Mutating a minibinder against a Nudix hydrolase domain-containing protein from Hyphomicrobiales

Target sequence: MLETVSALFLRADGRVLLGLRASWKRAWADHWDAIGGRVEAGEGLDEALLRECREEVGLAPLTYRLMLSAEERFPERNGAALHHIYVVSGWEGGEAENLSDEHVRIGWFSLDEMAALPNLTVPDLIAVVREYAAA

Starting binder sequence: MPTRRVIFHVSERRRRGDDVSALSPEDAFAVDVPADLTLAEAVRVIFRRHPEARRADRRLARR

The predicted pose of the binder on its target:
Amino acid sequence: MLETVSALFLRADGRVLLGLRASWKRAWADHWDAIGGRVEAGEGLDEALLRECREEVGLAPLTYRLMLSAEERFPERNGAALHHIYVVSGWEGGEAENLSDEHVRIGWFSLDEMAALPNLTVPDLIAVVREYAAA
Amino acid sequence: MPTRRVIFHVSERRRRGDDVSALSPEDAFAVDVPADLTLAEAVRVIFRRHPEARRADRRLARR
């Protein structure tokens, strides 16, 4: 089964890094989503996380936690998958940069700003951050 | 009615280079829920069925 990793970079001020998915993406085009992508054959989850973050935004996670894994909600539409969602609380690489053509742009959003986005992929991303903070 | 699996992980915060614990029963709690449940609702189901998961998660977060 296809697996993905998603990185919720959580800044000290409570903002989360999102990327606006490019118009050519088959699923969730033109929606804000966490940084991430597919796990490759022979790749571990943490290895995929580190690779995707470096490739897409130039950041190297240092401190992170796998919070939730969830099966794809719409498998007939988007294909069956298992999505692994991390919170990244520490990283290297300076300022995030939009280094991949997979996103039109990137930005930092508070939880309230995320909740107000009409085009956030899923509200579930907010829930992961809230569960992390409540711990 | 379609369902999906949701897994809550109770593990220590990892640093780059640590051994990755796979999804072991001791470090993870899973439910199959109606696909229309949000992750927040699914996590509440997990904690209702496995109250030890919430206690373990809160203890690890304090370390």

All structures and binding effects here are computed; none has been measured.

1. Is predicted binding lower or higher after the binder mutations Arg4Tyr + Arg5Asp? Result: Much lower, so the starting design remains the parent sequence. In the parent, Arg4 forms a salt bridge with target Asp124, and Arg5 pairs its backbone with target Glu71. The variant has no reliable docking position. Removing positive charge beside these acidic residues may be responsible.

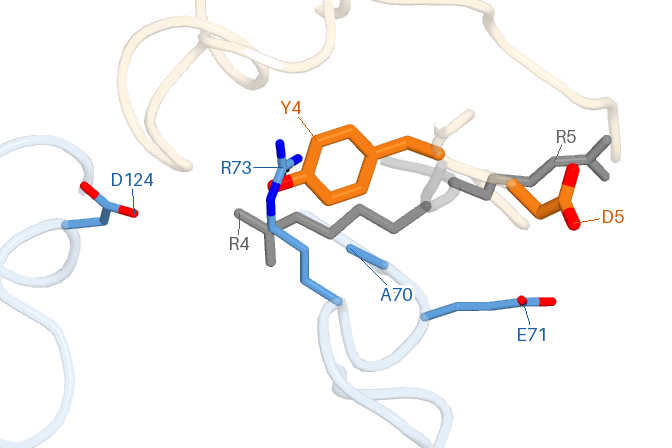
Arg4Tyr + Arg5Asp near target Glu71, Arg73 and Asp124, with old side chains gray, new ones orange and target residues blue. Each close-up shows one of several predicted models, with close polar atoms joined by dashes; the description keeps to bonds found in a majority of the models.

2. Is modelled complex formation favoured or disfavoured by Arg5Tyr + Arg14Gln? Result: Strongly disfavoured, and both are dropped. Arg5 lies against target Glu71, and Arg14 forms a salt bridge with target Asp46. Neutral replacements cannot supply that charge attraction, which may explain why no convincing complex emerges.

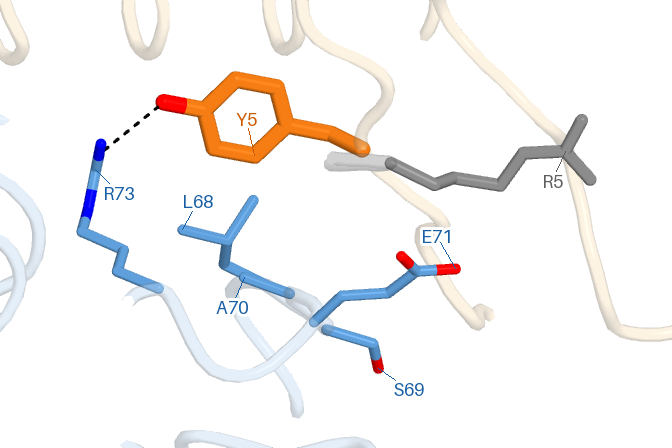
Arg5Tyr with target Ser69, Glu71 and Arg73.

3. Is Phe8Leu + Val20Tyr deleterious to predicted binding? Result: No, it is about neutral, and the parent sequence stays. Leucine, also hydrophobic, takes over the phenylalanine's contact with target Leu68. Val20 only grazes target Asp46, and Tyr20 finds no lasting partner.

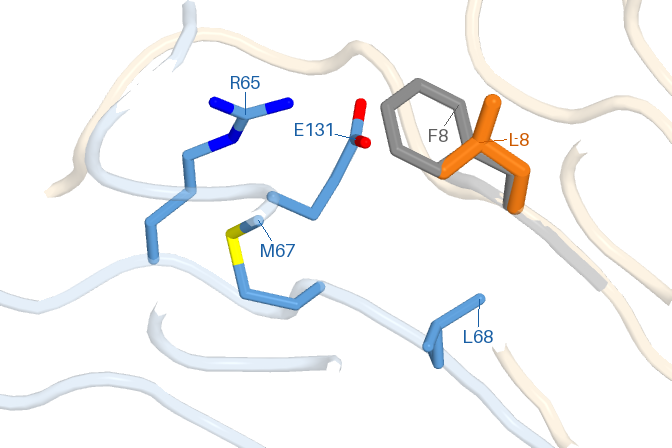
Phe8Leu with target Met67, Leu68 and Glu131.

4. What happens to predicted binding on introducing Ser11Thr + Ala35Val? Result: It increases, and this becomes the parent sequence. In the binder's first strand, Thr11 pairs backbones with target Leu66, replacing Ser11's bond to target Arg65. Arg13 takes over from Arg14 at target Asp46 and Tyr64, while loop residue 35 keeps its backbone bond to target Arg73. Threonine favours strands and may help this realignment, though neither mutation is tested alone.

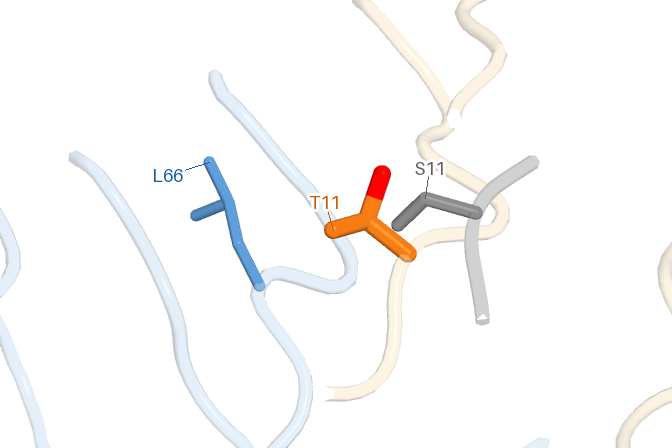
Ser11Thr with target Leu66.

5. Would an Arg4Gln + Arg13Asp variant be expected to beat the parent sequence? Result: Probably not; it falls far short and is discarded. Gln4 trades a like-charge encounter with target Arg73 for a hydrogen bond. Asp13, however, loses the salt bridge to target Asp46 and the pairing with target Tyr64. The binder shifts, and its Arg15 lets go of target Leu50 and Leu62. Repulsion between the aspartates may contribute.

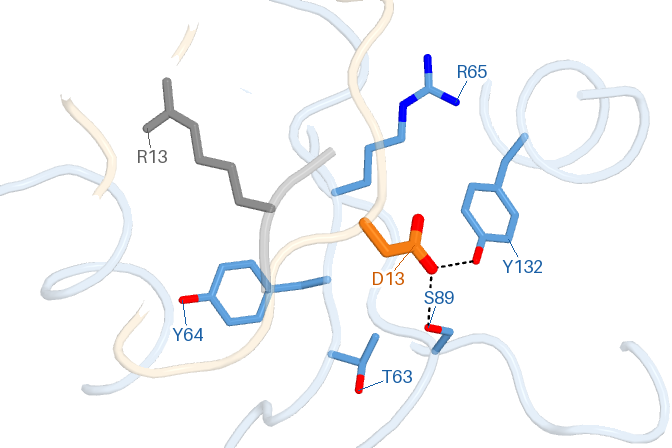
Arg13Asp with target Thr63, Tyr64 and Arg65, the old binder overlaid on the new pose.

6. Does Arg13Tyr + Arg63Lys lower or raise predicted binding? Result: It raises it, and both mutations are carried forward. Tyr13 gives up the salt bridge but still pairs with and rests against target Tyr64, while binder Arg15 and Val20 now engage target Asp46. Residue 63 has no stable contact in either form, so the tyrosine is the likelier cause.

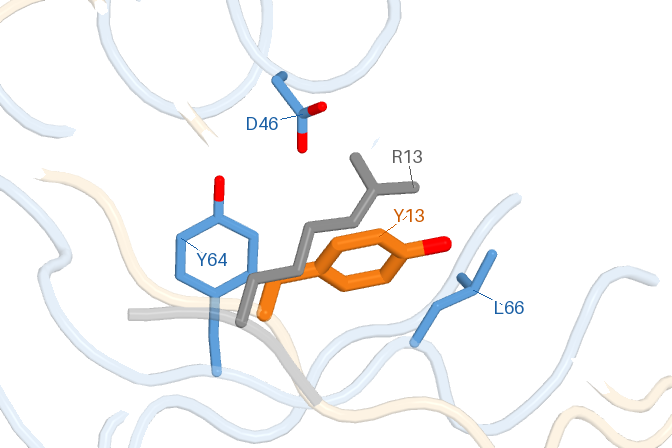
Arg13Tyr with target Asp46, Tyr64 and Leu66.

7. Do the models favour or disfavour the complex after Phe8Met + Arg14Lys? Result: They strongly disfavour it, and the parent sequence stands. Met8 keeps the contact with target Leu68 but not Glu131, and Lys14 loses an already faint touch on the target. Binder Tyr13 also detaches from target Tyr64. Flexible methionine may support the strand less well than phenylalanine or leucine.

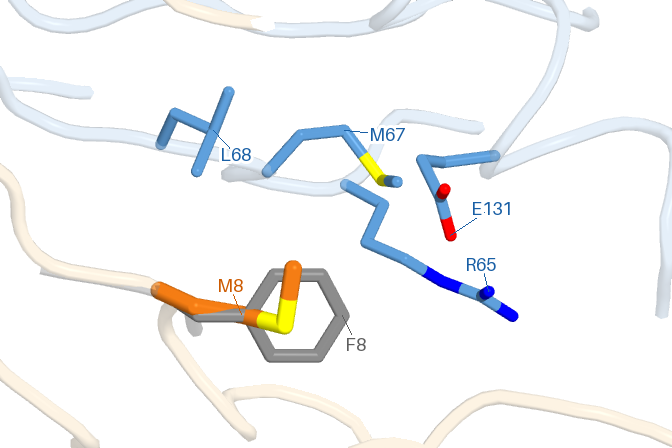
Phe8Met with target Met67, Leu68 and Glu131.

8. Is Thr11Asp + Phe47Asn predicted to harm binding? Result: Yes, severely, and neither is kept. In the parent, Thr11 sits lightly by target Tyr64 to Leu66, and Phe47, in the first helix, leans on target Glu131. The variant cannot be placed with confidence. Aspartate suits strands poorly and asparagine removes a broad hydrophobic surface, so either could be at fault.

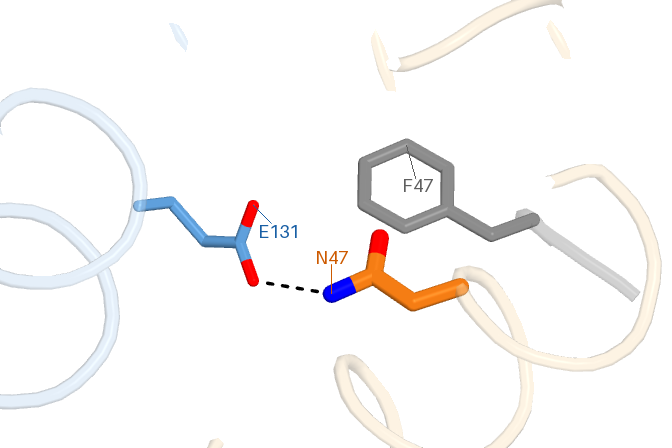
Phe47Asn with target Glu131.

9. Suppose Glu12Asp + Leu39Gly is introduced: how does predicted binding respond? Result: It decreases, leaving the parent sequence in place. Asp12 gains a salt bridge with target Arg65, which Glu12 only brushes. Gly39 keeps a backbone bond to target Asp124 but has no side chain to cover target Leu68, and binder Phe8 and Val43 lose Leu68 too. The lost packing appears to outweigh the new charge pair.

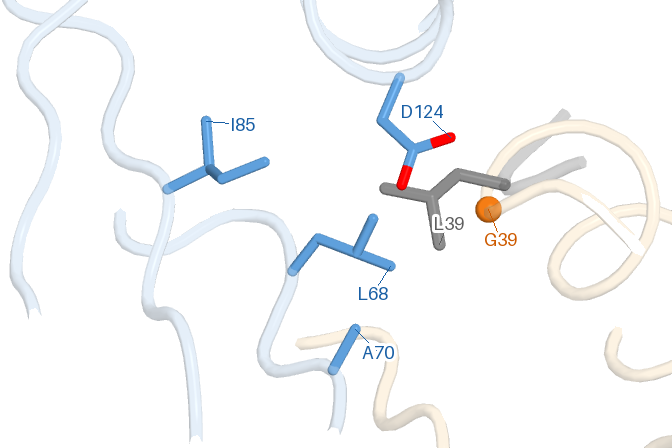
Leu39Gly with target Leu68, Ile85 and Asp124.

10. If built, would Tyr13Phe + Val43Ile be expected to outbind the parent sequence? Result: Probably not; it falls short and is set aside. Phe13 touches target Tyr64, Arg65 and Tyr132 but loses the backbone pairing, and binder Arg15 leaves target Leu50. Ile43 retains target Leu68 but not Glu131. The tyrosine hydroxyl may favour the parent's strand alignment, although the larger residue 43 could also matter.

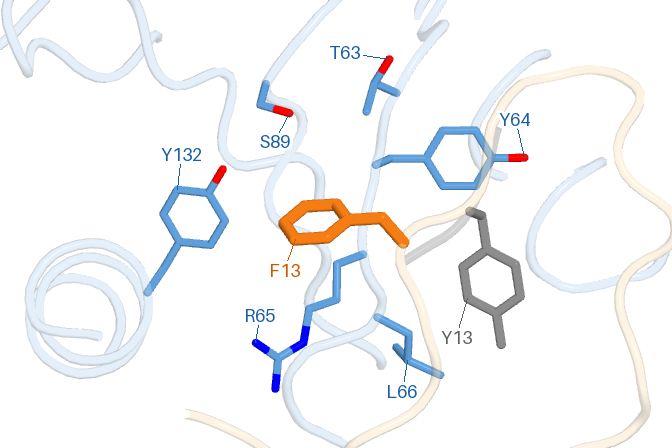
Tyr13Phe with target Tyr64, Arg65 and Tyr132.

11. Is computed binding lower or higher after Arg14Gln + Ala40Gly? Result: Neither; it is essentially the same, and the parent sequence is retained. Residue 14 merely skims target Leu62 before and after, as residue 40 does target Ala127. Unlike in round 2, Arg14 has no salt bridge to lose, which may explain the tolerance.

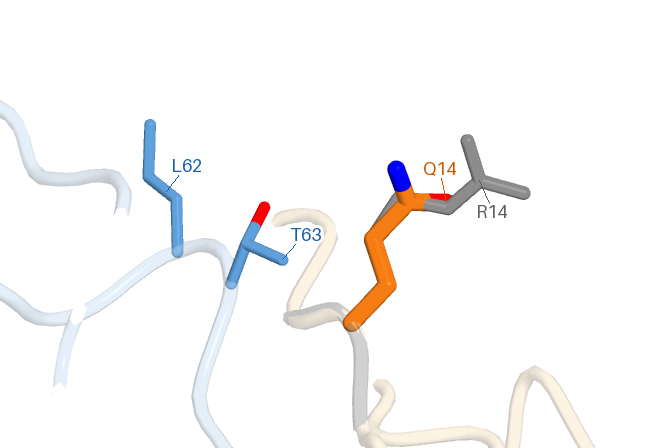
Arg14Gln with target Leu62 and Thr63.

12. Is predicted complex formation favoured or disfavoured by Phe8Met + Tyr13Met? Result: Heavily disfavoured, so neither goes forward. Met8 again misses target Glu131. Met13 spreads toward target Tyr132 and, like Phe13, loses the pairing with target Tyr64 as binder Arg15 leaves target Leu50. Both Met8 variants fare badly, but each carries a second mutation.

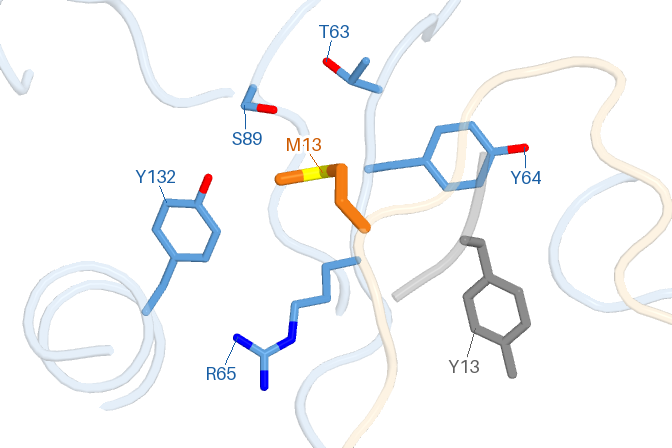
Tyr13Met with target Tyr64, Arg65 and Tyr132, the old binder superimposed on the new pose.

13. Is Phe8Asn + Thr11Trp deleterious to modelled binding? Result: Yes, highly, and the pair is rejected. No trustworthy pose remains. Polar asparagine is probably a poor substitute for phenylalanine against target Leu68, and tryptophan may crowd the strand near target Leu66.

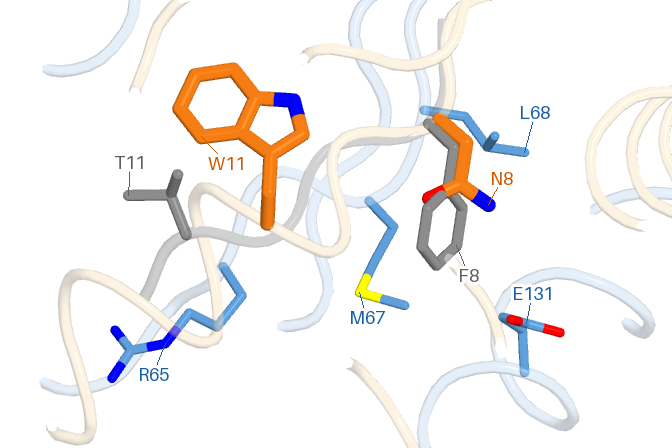
Phe8Asn + Thr11Trp with target Arg65, Met67, Leu68 and Glu131.

14. What does Glu12Ala + Asp57His do to predicted binding? Result: Binding increases, giving a new parent sequence. In the second helix, Asp57 forms a salt bridge with target Arg65 but sits near the like-charged target Glu131. His57 hydrogen-bonds to both and nestles against Glu131 and target Ala135, while Ala12 settles against Arg65. Relieving repulsion and adding packing plausibly explain the gain, though the credit cannot be divided.

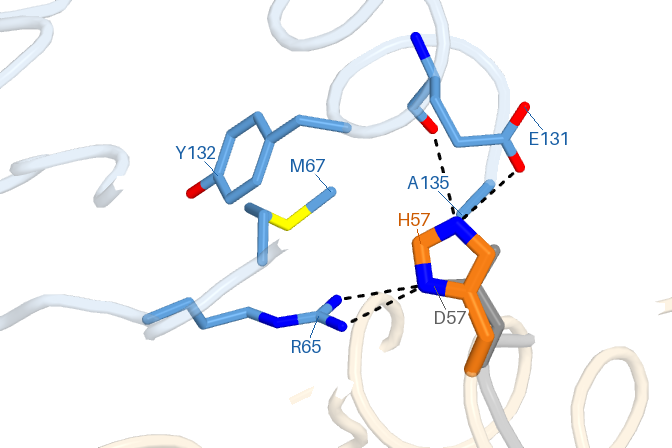
Asp57His with target Arg65, Glu131 and Ala135.

15. Would Arg4Asn + Val6Tyr be predicted to surpass the parent sequence? Result: Probably not; it trails the parent and is dropped. Tyr6 reaches target Ala70 and hydrogen-bonds to target Arg73, improving on valine's faint contacts. But the short Asn4 loses arginine's hold on target Glu71, and binder Asp36 and Leu39 lose their backbone bonds to target Arg73 and Asp124. These losses seem to dominate.

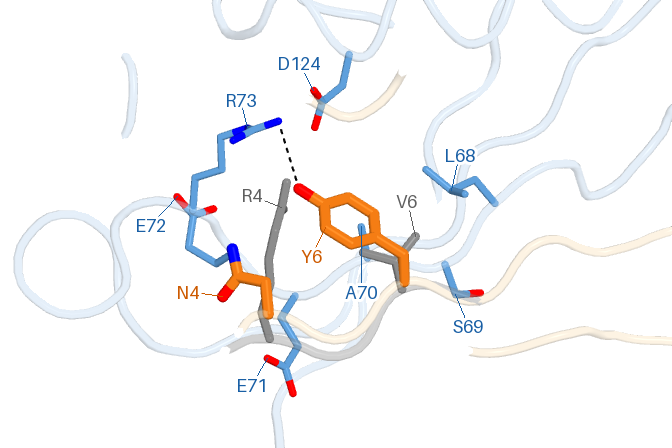
Arg4Asn + Val6Tyr with target Ala70, Glu71, Arg73 and Asp124.

16. Is predicted binding lower or higher with Arg5His + His9Tyr? Result: Lower, so the parent sequence is unchanged. His5 preserves the bonds to target Glu71, and Tyr9 preserves the interactions along target Arg65 to Ser69, adding some packing on Ser69. The contacts do not explain the decline.

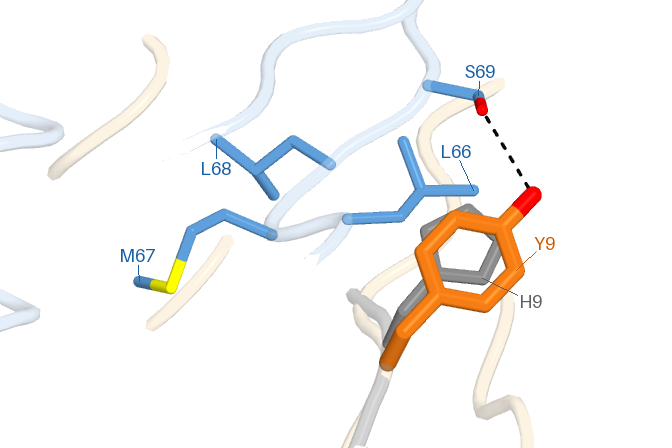
His9Tyr with target Leu66, Met67, Leu68 and Ser69.

17. Does Leu39Lys + Ala61Leu favour or disfavour the modelled complex? Result: It disfavours it, and neither is adopted. Lys39 keeps leucine's contacts, reaches target Ile85 and adds a salt bridge with target Asp124. Leu61 extends from target Ala135 to Tyr132. Despite these additions, burying a charge beside target Leu68 may be costly, or Leu61 may be too bulky.

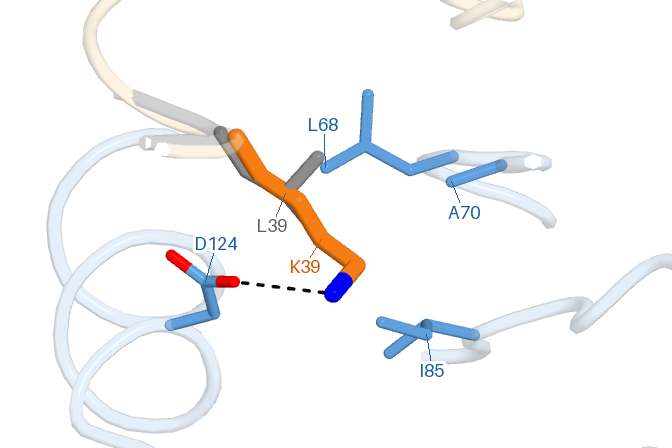
Leu39Lys with target Leu68, Ile85 and Asp124.

18. Is Val20Ile + Leu39Ile predicted to be deleterious? Result: No, it is roughly neutral, and the parent sequence stays. Ile20 meets target Asp46 as valine does. Ile39 loses the backbone bond to target Asp124 but still covers target Leu68 and adds Ala127, suggesting that either branched hydrophobic residue suits this spot.

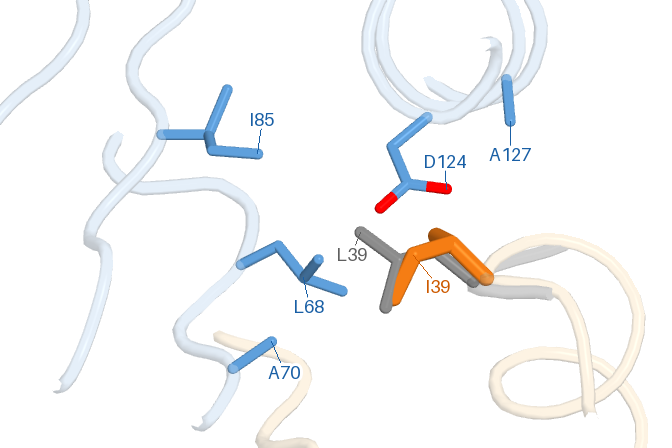
Leu39Ile with target Leu68, Asp124 and Ala127.

The best design comes from round 14 and carries Ser11Thr + Glu12Ala + Arg13Tyr + Ala35Val + Asp57His + Arg63Lys. Its predicted binding is far better than the starting design's, and its interface is modelled with confidence.

Final binder sequence: MPTRRVIFHVTAYRRRGDDVSALSPEDAFAVDVPVDLTLAEAVRVIFRRHPEARRAHRRLARK

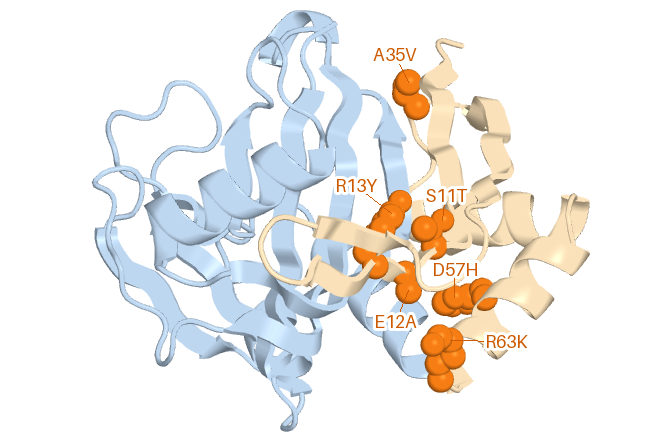
The whole final complex, with the target pale blue, the binder pale orange and side chains that differ from the start as orange spheres.

For this target, the predictions favour a binder strand paired along target Leu62 to Glu71, through backbone bonds from binder residues 5, 7, 9, 11, 13 and 15. Along it they prefer arginine at 4 and 5 near target Glu71, histidine at 9, threonine at 11, alanine at 12 and tyrosine at 13 against target Tyr64, with Arg15 reaching target Leu50 and Leu62.

They also favour hydrophobic cover for target Leu68: phenylalanine or leucine at binder position 8, leucine or isoleucine at 39, and valine at 43. Target Glu131 is best met by binder Phe47 and His57, the histidine also bonding to target Arg65. Binder positions 20 and 40 look tolerant, as does glutamine at 14 once the strand has realigned.

Since mutations come in pairs, the cautions are inferences. The predictions argue against aspartate at binder positions 5, 11 and 13, methionine or asparagine at 8, glycine or lysine at 39, and replacements at 13 that break the pairing with target Tyr64. An added salt bridge does not by itself ensure better predicted binding.